# Charge and packing on an arginine-rich helix

Arginine poses two problems for a binder. Its tip is positively charged and needs water or a polar partner, while its long stem suits nonpolar packing. The site considered here, on Immunity protein 35 from Thermomonosporaceae, mixes several arginines with hydrophobic side chains along a helix, so a binder must accommodate both kinds of chemistry.

Target sequence: MMRWADITGGAMGTQASTMQVELEERRARLLRLRYELRRLGLRVRVRKPRNGRWCLRIRHNGWSETVLCAGADGVYAYVTAHGRLLGTTAEPRYVAQLLLWMVERRRR

The starting design is a 74-residue minibinder that lays a four-stranded sheet against this helix.

Starting sequence: MTLEEKAKAFLDEAEKNYPNADPNTLKLLREAKPLGMDEDEDDKSFLFEKDGIEIYAVLDLKTKFFYVDYRPKR

Predicted structure:
């Protein structure tokens, strides 16, 4: 039986390019955050703009927030589009709760 | 459908239609506890748990790319 330590980063065991691997790893981490945010009742989408990076967009009461996954080489963090560090991608549940708190406290 | 039945269907789809899905990874996920799923127009995803580790698996419906991400349970 395969051990957990033998599973690394998903489908990239075939030596795909470094840029391809990092793109998919960032996407997957945003999708995990989407899962947690949707569990909290937030309206969330993950999209890649035509000439941009994968991003996560939260919509709440007519308000929106954009989250990116920044980093490299398996060390990634969630940041807002304005550069505010939210936390490590190892803590998606915590980051989702922080984002919920932030959007609920949005200025009018 | 039960969450366990949905997990089996998710993994069956990965095995059948996602050539990059490592068979050993799929076998391990079949033994894991399903926690929940999500779906959008471009992807399906499933959260699993085994041995205190959470595994988030993704099927990209457009590119046919399979991906997993691992996190400690929190």
């Amino acid at each position: 039986m395969m051990r957990w330590a033998d599973i690394t980063g998903g489908a990239m065991g075939t030596q795909a390019s470094t840029m391809q691997v990092e793109l998919e790893e960032r996407r997957a981490r945003l999708l995990r955050l989407r899962y947690e945010l949707r569990r909290l009742g937030l309206r969330v989408r993950v999209r890649k703009p035509r000439n941009g990076r994968w991003c996560l967009r939260i919509r709440h009461n007519g308000w929106s927030e954009t989250v990116l996954c920044a980093g490299a080489d398996g060390v990634y963090a969630y940041v807002t589009a304005h550069g505010r560090l939210l936390g490590t991608t190892a803590e998606p549940r915590y980051v989702a709760q922080l984002l919920l708190w932030m959007v609920e406290r949005r200025r009018r | 459908m039960t969450l366990e039945e949905k997990a089996k269907a998710f993994l069956d789809e990965a095995e059948k239609n996602y050539p990059n899905a490592d068979p050993n990874t799929l076998k391990l996920l079949r033994e894991a506890k399903p926690l929940g799923m999500d779906e959008d127009e471009d992807d399906k995803s499933f959260l699993f748990e085994k041995d205190g580790i959470e595994i988030y698996a993704v099927l990209d419906l457009k590119t046919k790319f399979f991906y997993v991400d691992y996190r400690p349970k929190r």

All structures and effects on binding here are a prediction model's estimates, not measurements. Each design makes one edit to the binder and is compared with the baseline, the best design so far.

## Val68Ile

Val68Ile appears strongly detrimental to predicted binding. Val68, on the binder's fourth strand, has no consistent contact with the target, yet one extra carbon leaves the model unable to place the binder reliably. The contacts do not explain this result.

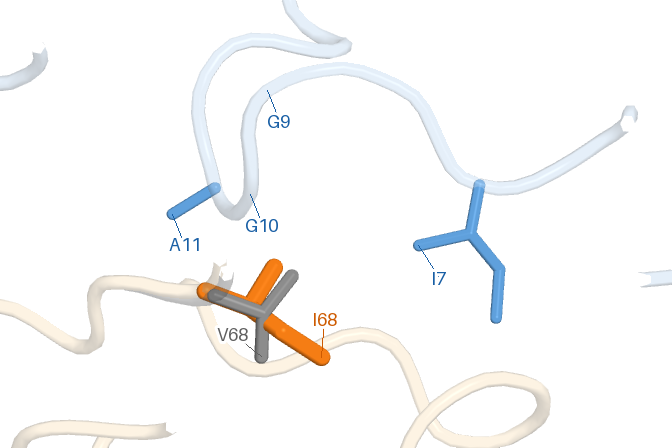
Val68Ile overlaid on the baseline pose near target Ile7, Gly9, Gly10 and Ala11, with the old side chain gray, the new one orange and target residues blue. Each close-up shows one of several predicted models, with close polar atoms joined by dashes; the text counts only contacts that most of the models share.

## Asp43Glu

Scoring Asp43Glu suggests much poorer binding to the target. Asp43, on the second strand, forms a salt bridge with target Arg34. Glutamate keeps the charge, but no dependable complex emerges, perhaps because the longer side chain puts that charge in a less useful place.

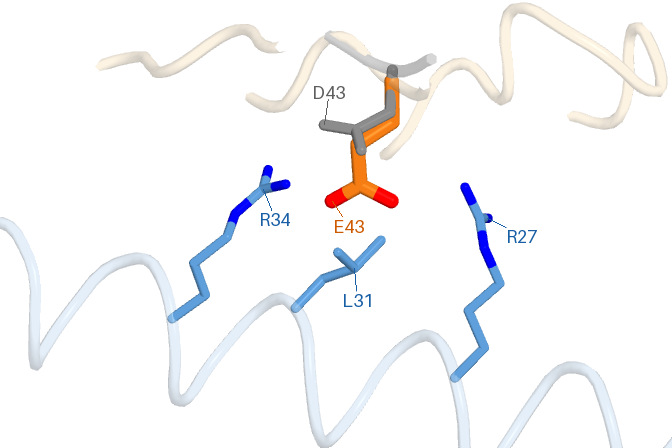
Asp43Glu overlaid on the baseline pose, with target Arg27, Leu31 and Arg34.

## Asn24Phe

Introduced into this binder, Asn24Phe is a major setback for predicted binding. Asn24 lies in the binder's second helix and makes no lasting target contact. With an aromatic ring replacing the small amide, the binding geometry becomes uncertain, for reasons the contacts do not reveal.

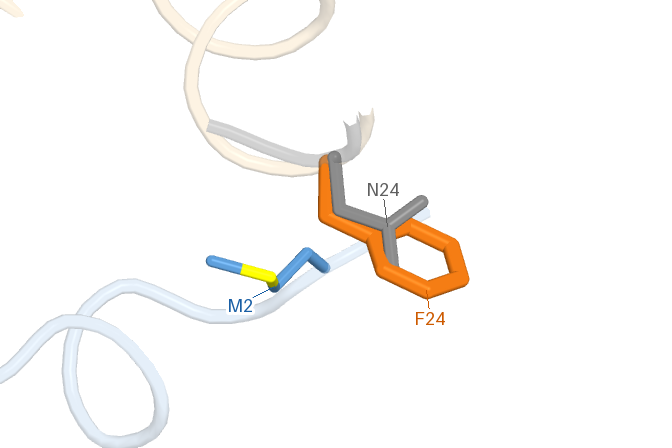
Asn24Phe overlaid on the baseline pose, with target Met2.

## Leu28Tyr

Here Leu28Tyr sharply lowers modelled binding. Leu28, also in the second helix, rests against target Trp4, whereas the tyrosine variant has no convincing docked position. The larger, more polar side chain may not fit where leucine does.

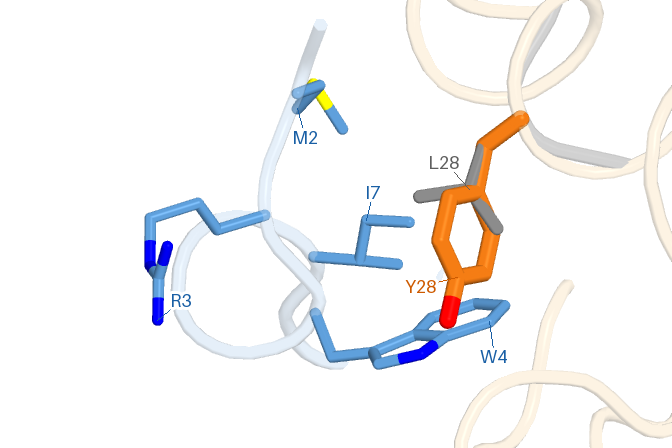
Leu28Tyr overlaid on the baseline pose, with target Met2, Arg3, Trp4 and Ile7.

## Asp60Gly

The Asp60Gly variant loses much of its predicted affinity. Asp60, on the third strand, pairs with target Arg27. Glycine removes the charge and tends to loosen strands, and either effect could explain why the model no longer settles on a complex.

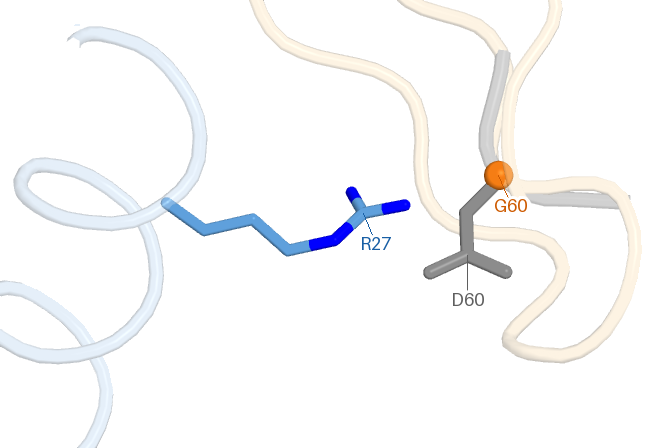
Asp60Gly overlaid on the baseline pose, with target Arg27.

## Arg71Glu

Arg71Glu appears highly beneficial to predicted binding. Arg71, on the fourth strand, hydrogen-bonds to the backbone of target Thr89 but sits close to the positive charge of target Arg29. Glutamate gives up that hydrogen bond, forms a salt bridge with Arg29 and lies against target Ala90.

Turning repulsion into attraction probably accounts for the gain: a residue can make a useful bond and still carry an unsuitable charge. This design becomes the baseline.

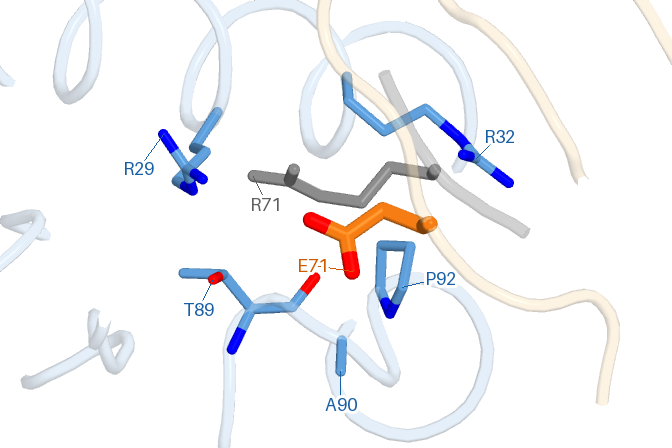
Arg71Glu, with target Arg29, Arg32, Thr89 and Ala90.

## Tyr67Phe

Scoring Tyr67Phe suggests essentially unchanged binding. Tyr67, on the fourth strand, touches target Glu24 and hydrogen-bonds to it. Without the hydroxyl, the binder shifts and the ring meets target Arg27 instead. The hydrogen bond seems dispensable, or the new packing offsets it. The baseline keeps tyrosine.

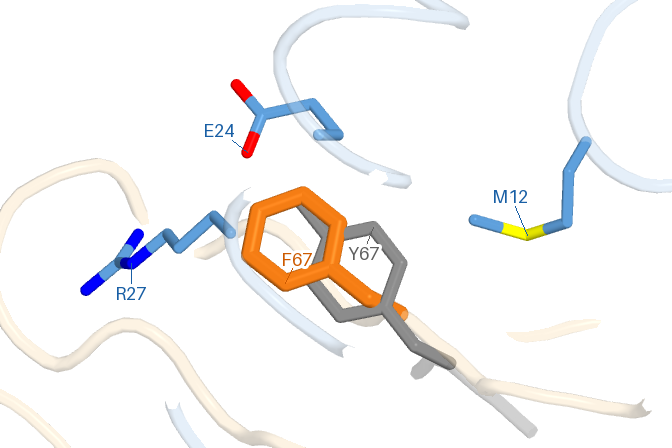
Tyr67Phe, with target Met12, Glu24 and Arg27.

## Phe65Ile

Phe65Ile is a neutral change for computed binding. Phe65, on the fourth strand, only grazes target Met12, while isoleucine rests against target Glu24. Trading one modest contact for another apparently matters little, and the edit is not kept.

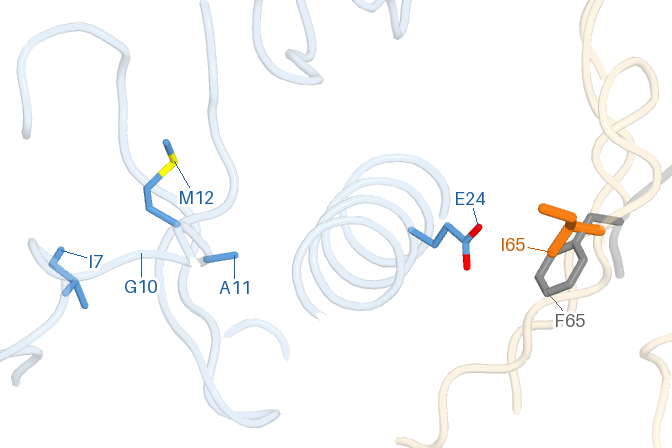
Phe65Ile, with target Ile7, Ala11, Met12 and Glu24.

## Leu47Phe

Here Leu47Phe greatly lowers predicted binding. Leu47, on the second strand, nestles against target Arg32 and Tyr35, about one helical turn apart. Phenylalanine is also hydrophobic, but yields no trustworthy complex, suggesting that this spot demands a particular size and shape.

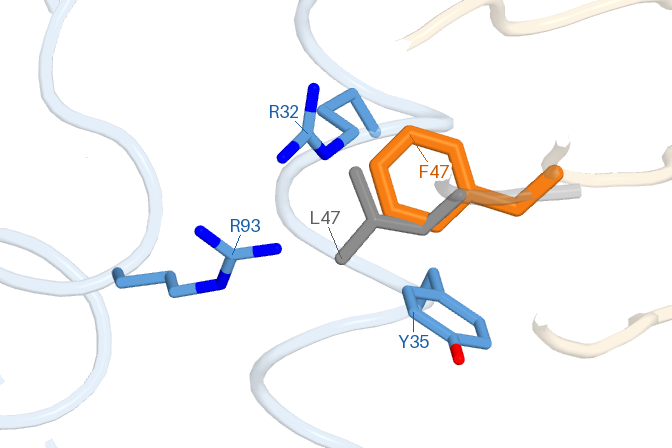
Leu47Phe, with target Arg32, Tyr35 and Arg93.

## Asp43Trp

The Asp43Trp variant is expected to lose a great deal of affinity. In this baseline, Asp43 touches target Leu31 as well as pairing with Arg34. Tryptophan replaces the charge with bulk, and the binder's placement becomes unreliable. Together with the glutamate result, this hints at limited room.

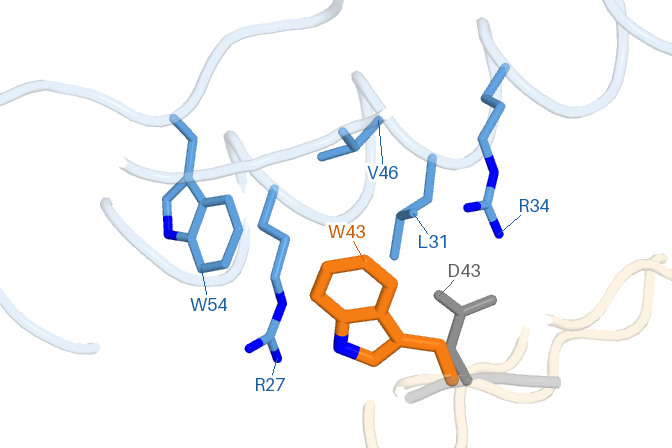
Asp43Trp, with target Arg27, Leu31, Arg34, Val46 and Trp54.

## Tyr56Asp

Tyr56Asp appears severely detrimental to modelled binding. Tyr56, on the third strand, lies against target Leu31, Arg32 and Tyr35 and hydrogen-bonds to the backbone of Leu31. With aspartate, no clear binding mode remains. An acid might seem suited to so many arginines, but it presumably cannot replace the ring's broad packing surface.

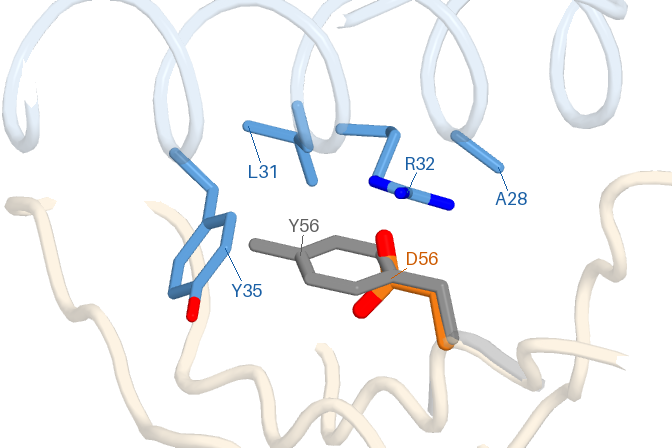
Tyr56Asp overlaid on the baseline pose, with target Ala28, Leu31, Arg32 and Tyr35.

## Asp40Gly

Scoring Asp40Gly suggests far poorer binding. Asp40, on the first strand, bridges to both Arg34 and Arg38 of the target. Glycine can engage neither, and the variant cannot be docked with confidence. Lost attraction is a likely cause, though added backbone flexibility may contribute.

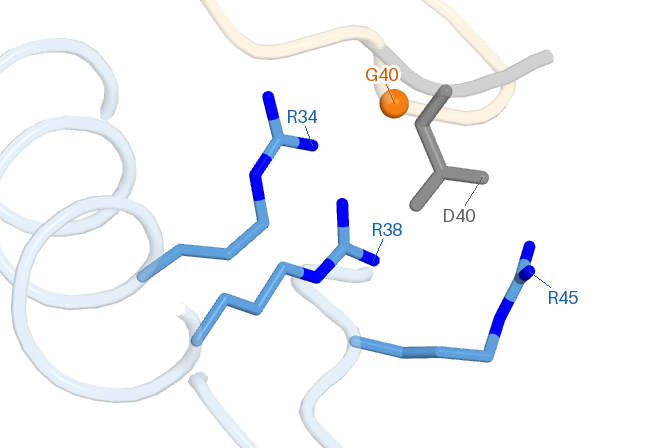
Asp40Gly overlaid on the baseline pose, with target Arg34, Arg38 and Arg45.

## Phe65Val

Introduced into this binder, Phe65Val is neutral for predicted binding. Valine loses the ring's glancing contact with target Met12 and finds no regular partner. Elsewhere, binder Asp38 gains packing against target Arg38, while binder Glu71 leaves target Ala90. Position 65 again seems to contribute little, and the baseline stands.

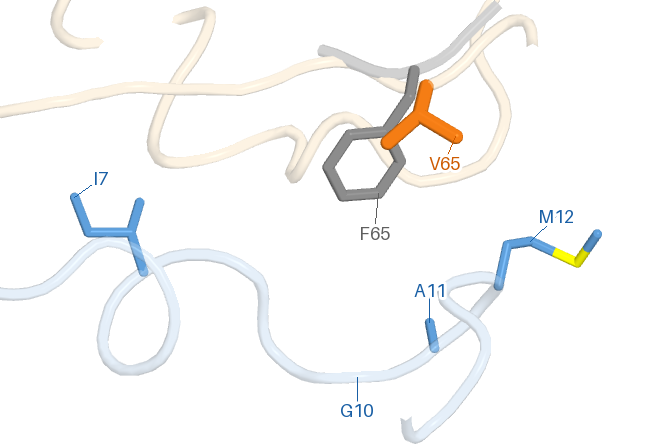
Phe65Val, with target Ile7, Gly10, Ala11 and Met12.

## Asp69Leu

Here Asp69Leu raises predicted binding. Asp69, on the fourth strand, touches target Trp4 and Arg29 and forms a salt bridge with the latter. Leucine sits against target Ala28 and Arg29, and the binder shifts position.

Nonpolar packing on the helix may be worth more here than the salt bridge, particularly with binder Glu71 already supplying negative charge nearby. Asp69Leu joins Arg71Glu in the baseline.

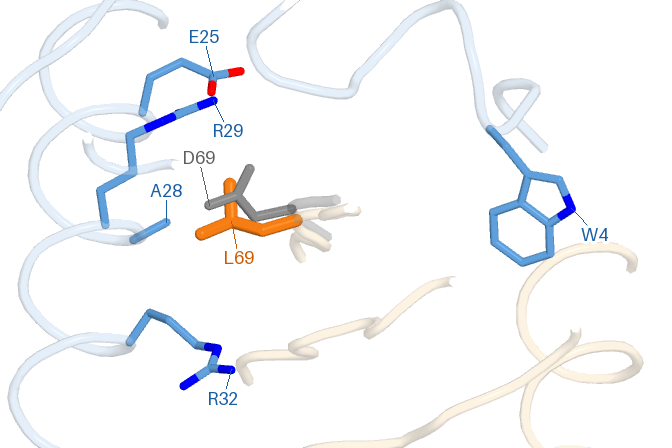
Asp69Leu, with target Trp4, Glu25, Ala28, Arg29 and Arg32.

## Leu47Val

The Leu47Val variant suffers a large loss of computed affinity. Leucine reaches both Arg32 and Tyr35 of the target, but the shorter valine reaches only Tyr35. Binder Tyr56 also loses its contact with Tyr35, and binder Glu39 loses a backbone hydrogen bond to target Arg38.

New packing and a salt bridge between binder Glu71 and target Arg32 evidently do not compensate. With both a larger and a smaller replacement faring badly, leucine seems closely matched to this space.

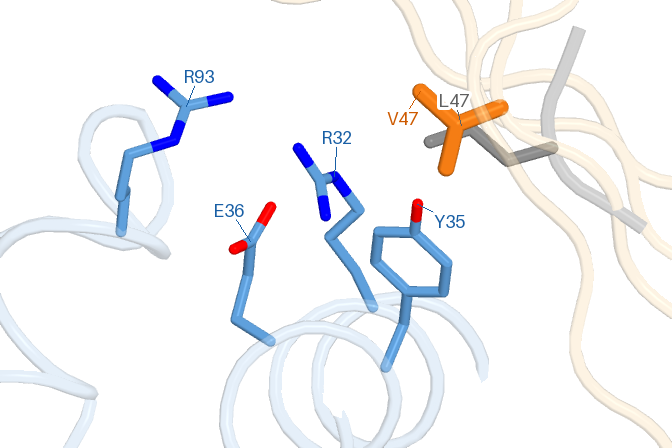
Leu47Val, with target Arg32, Tyr35, Glu36 and Arg93.

## Tyr67Thr

Tyr67Thr appears beneficial to predicted binding. In the current baseline, Tyr67 contacts target Glu24 and Ala28 and hydrogen-bonds to target Arg27. Threonine retains only the Ala28 contact, so the contacts alone do not explain the gain. A compact, branched side chain may suit the strand or let the sheet sit more comfortably. The edit is carried forward.

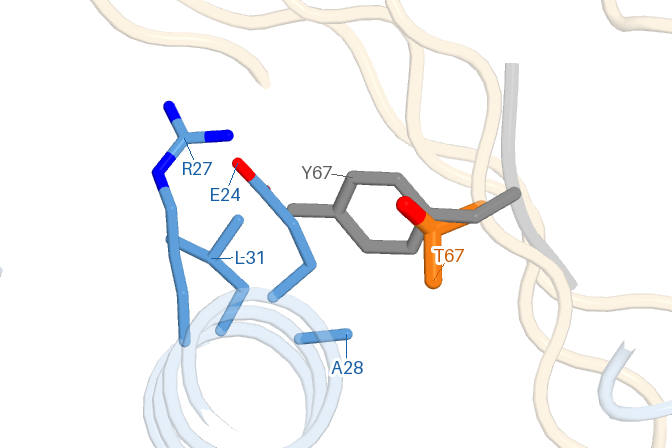
Tyr67Thr, with target Glu24, Arg27, Ala28 and Leu31.

## Tyr56Phe

Scoring Tyr56Phe suggests much the same binding. Phenylalanine loses the hydrogen bond to the backbone of target Leu31 but preserves the packing against Leu31, Arg32 and Tyr35. Meanwhile, binder Glu71 trades target Ala90 for packing and a salt bridge with Arg32. Set beside Tyr56Asp, this implies that the ring matters more than its hydroxyl. The baseline is unchanged.

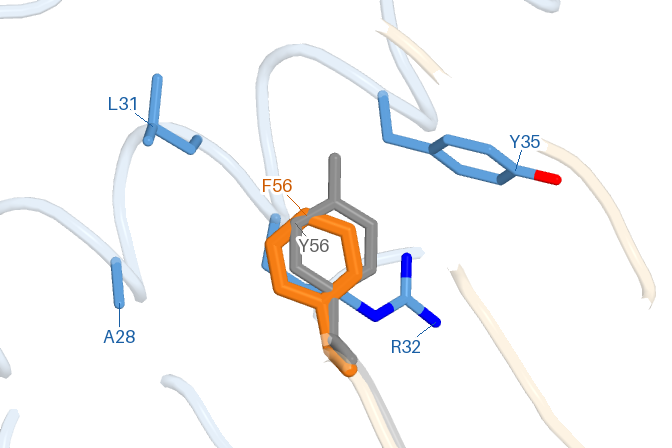
Tyr56Phe, with target Ala28, Leu31, Arg32 and Tyr35.

## Asp43Ser

Asp43Ser is a neutral change for modelled binding. Aspartate's packing against target Leu31 and salt bridge with Arg34 give way to faint contacts with those residues and target Arg27. Binder Asp40 loses its bridge to target Arg38, and binder Glu71 again leaves Ala90 to pair with Arg32.

Small, uncharged serine is tolerated where glutamate and tryptophan are not, so size probably matters more than charge at position 43. The edit is not adopted.

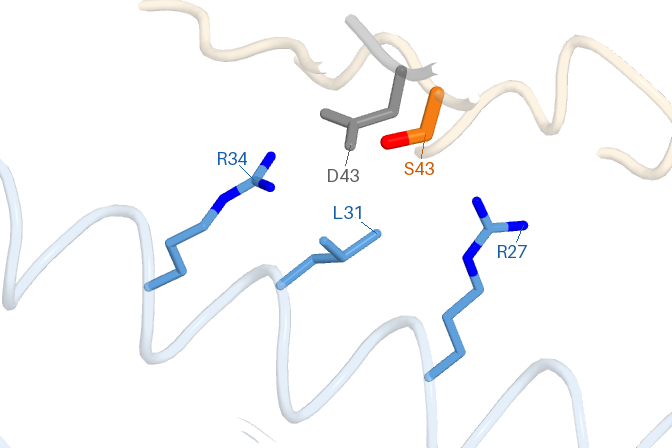
Asp43Ser, with target Arg27, Leu31 and Arg34.

## Tyr67Thr, Asp69Leu and Arg71Glu together

The best design carries these three edits, all on the fourth strand, and is predicted to bind far better than the start, with a confidently modelled interface.

Final sequence: MTLEEKAKAFLDEAEKNYPNADPNTLKLLREAKPLGMDEDEDDKSFLFEKDGIEIYAVLDLKTKFFTVLYEPKR

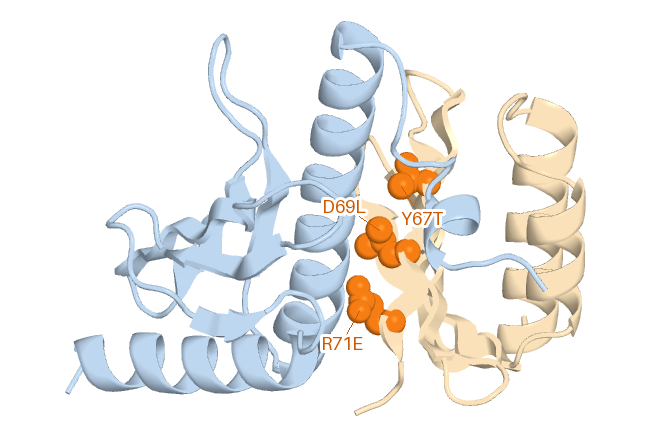
The final complex, with the target pale blue, the binder pale orange and the side chains of Thr67, Leu69 and Glu71 as orange spheres.

## What this target wants from a binder

The predictions favor a closely fitted hydrophobic center: leucine at binder position 47 and an aromatic ring at 56, which between them cover target Leu31, Arg32 and Tyr35. Beside it, they favor threonine at 67 and leucine at 69, both against target Ala28.

Around that center, they favor acids. Binder Asp38 and Asp40 pair with target Arg34 and Arg38, binder Asp60 with Arg27, and binder Glu54 with Arg32 and Arg93, although positions 38 and 54 are untested. Glutamate is preferred to arginine at 71. Its bridge to target Arg29 is absent from the final model, so removing repulsion may matter more than that particular pairing.

Binder position 43 appears to need a small side chain, while 65 accepts several hydrophobic ones. The predictions disfavor resizing Leu47, replacing the ring at 56 with an acid, or putting glycine at 40 or 60. They also warn against added bulk at binder positions 24, 28 and 68, even though the original residues there make little or no contact with the target.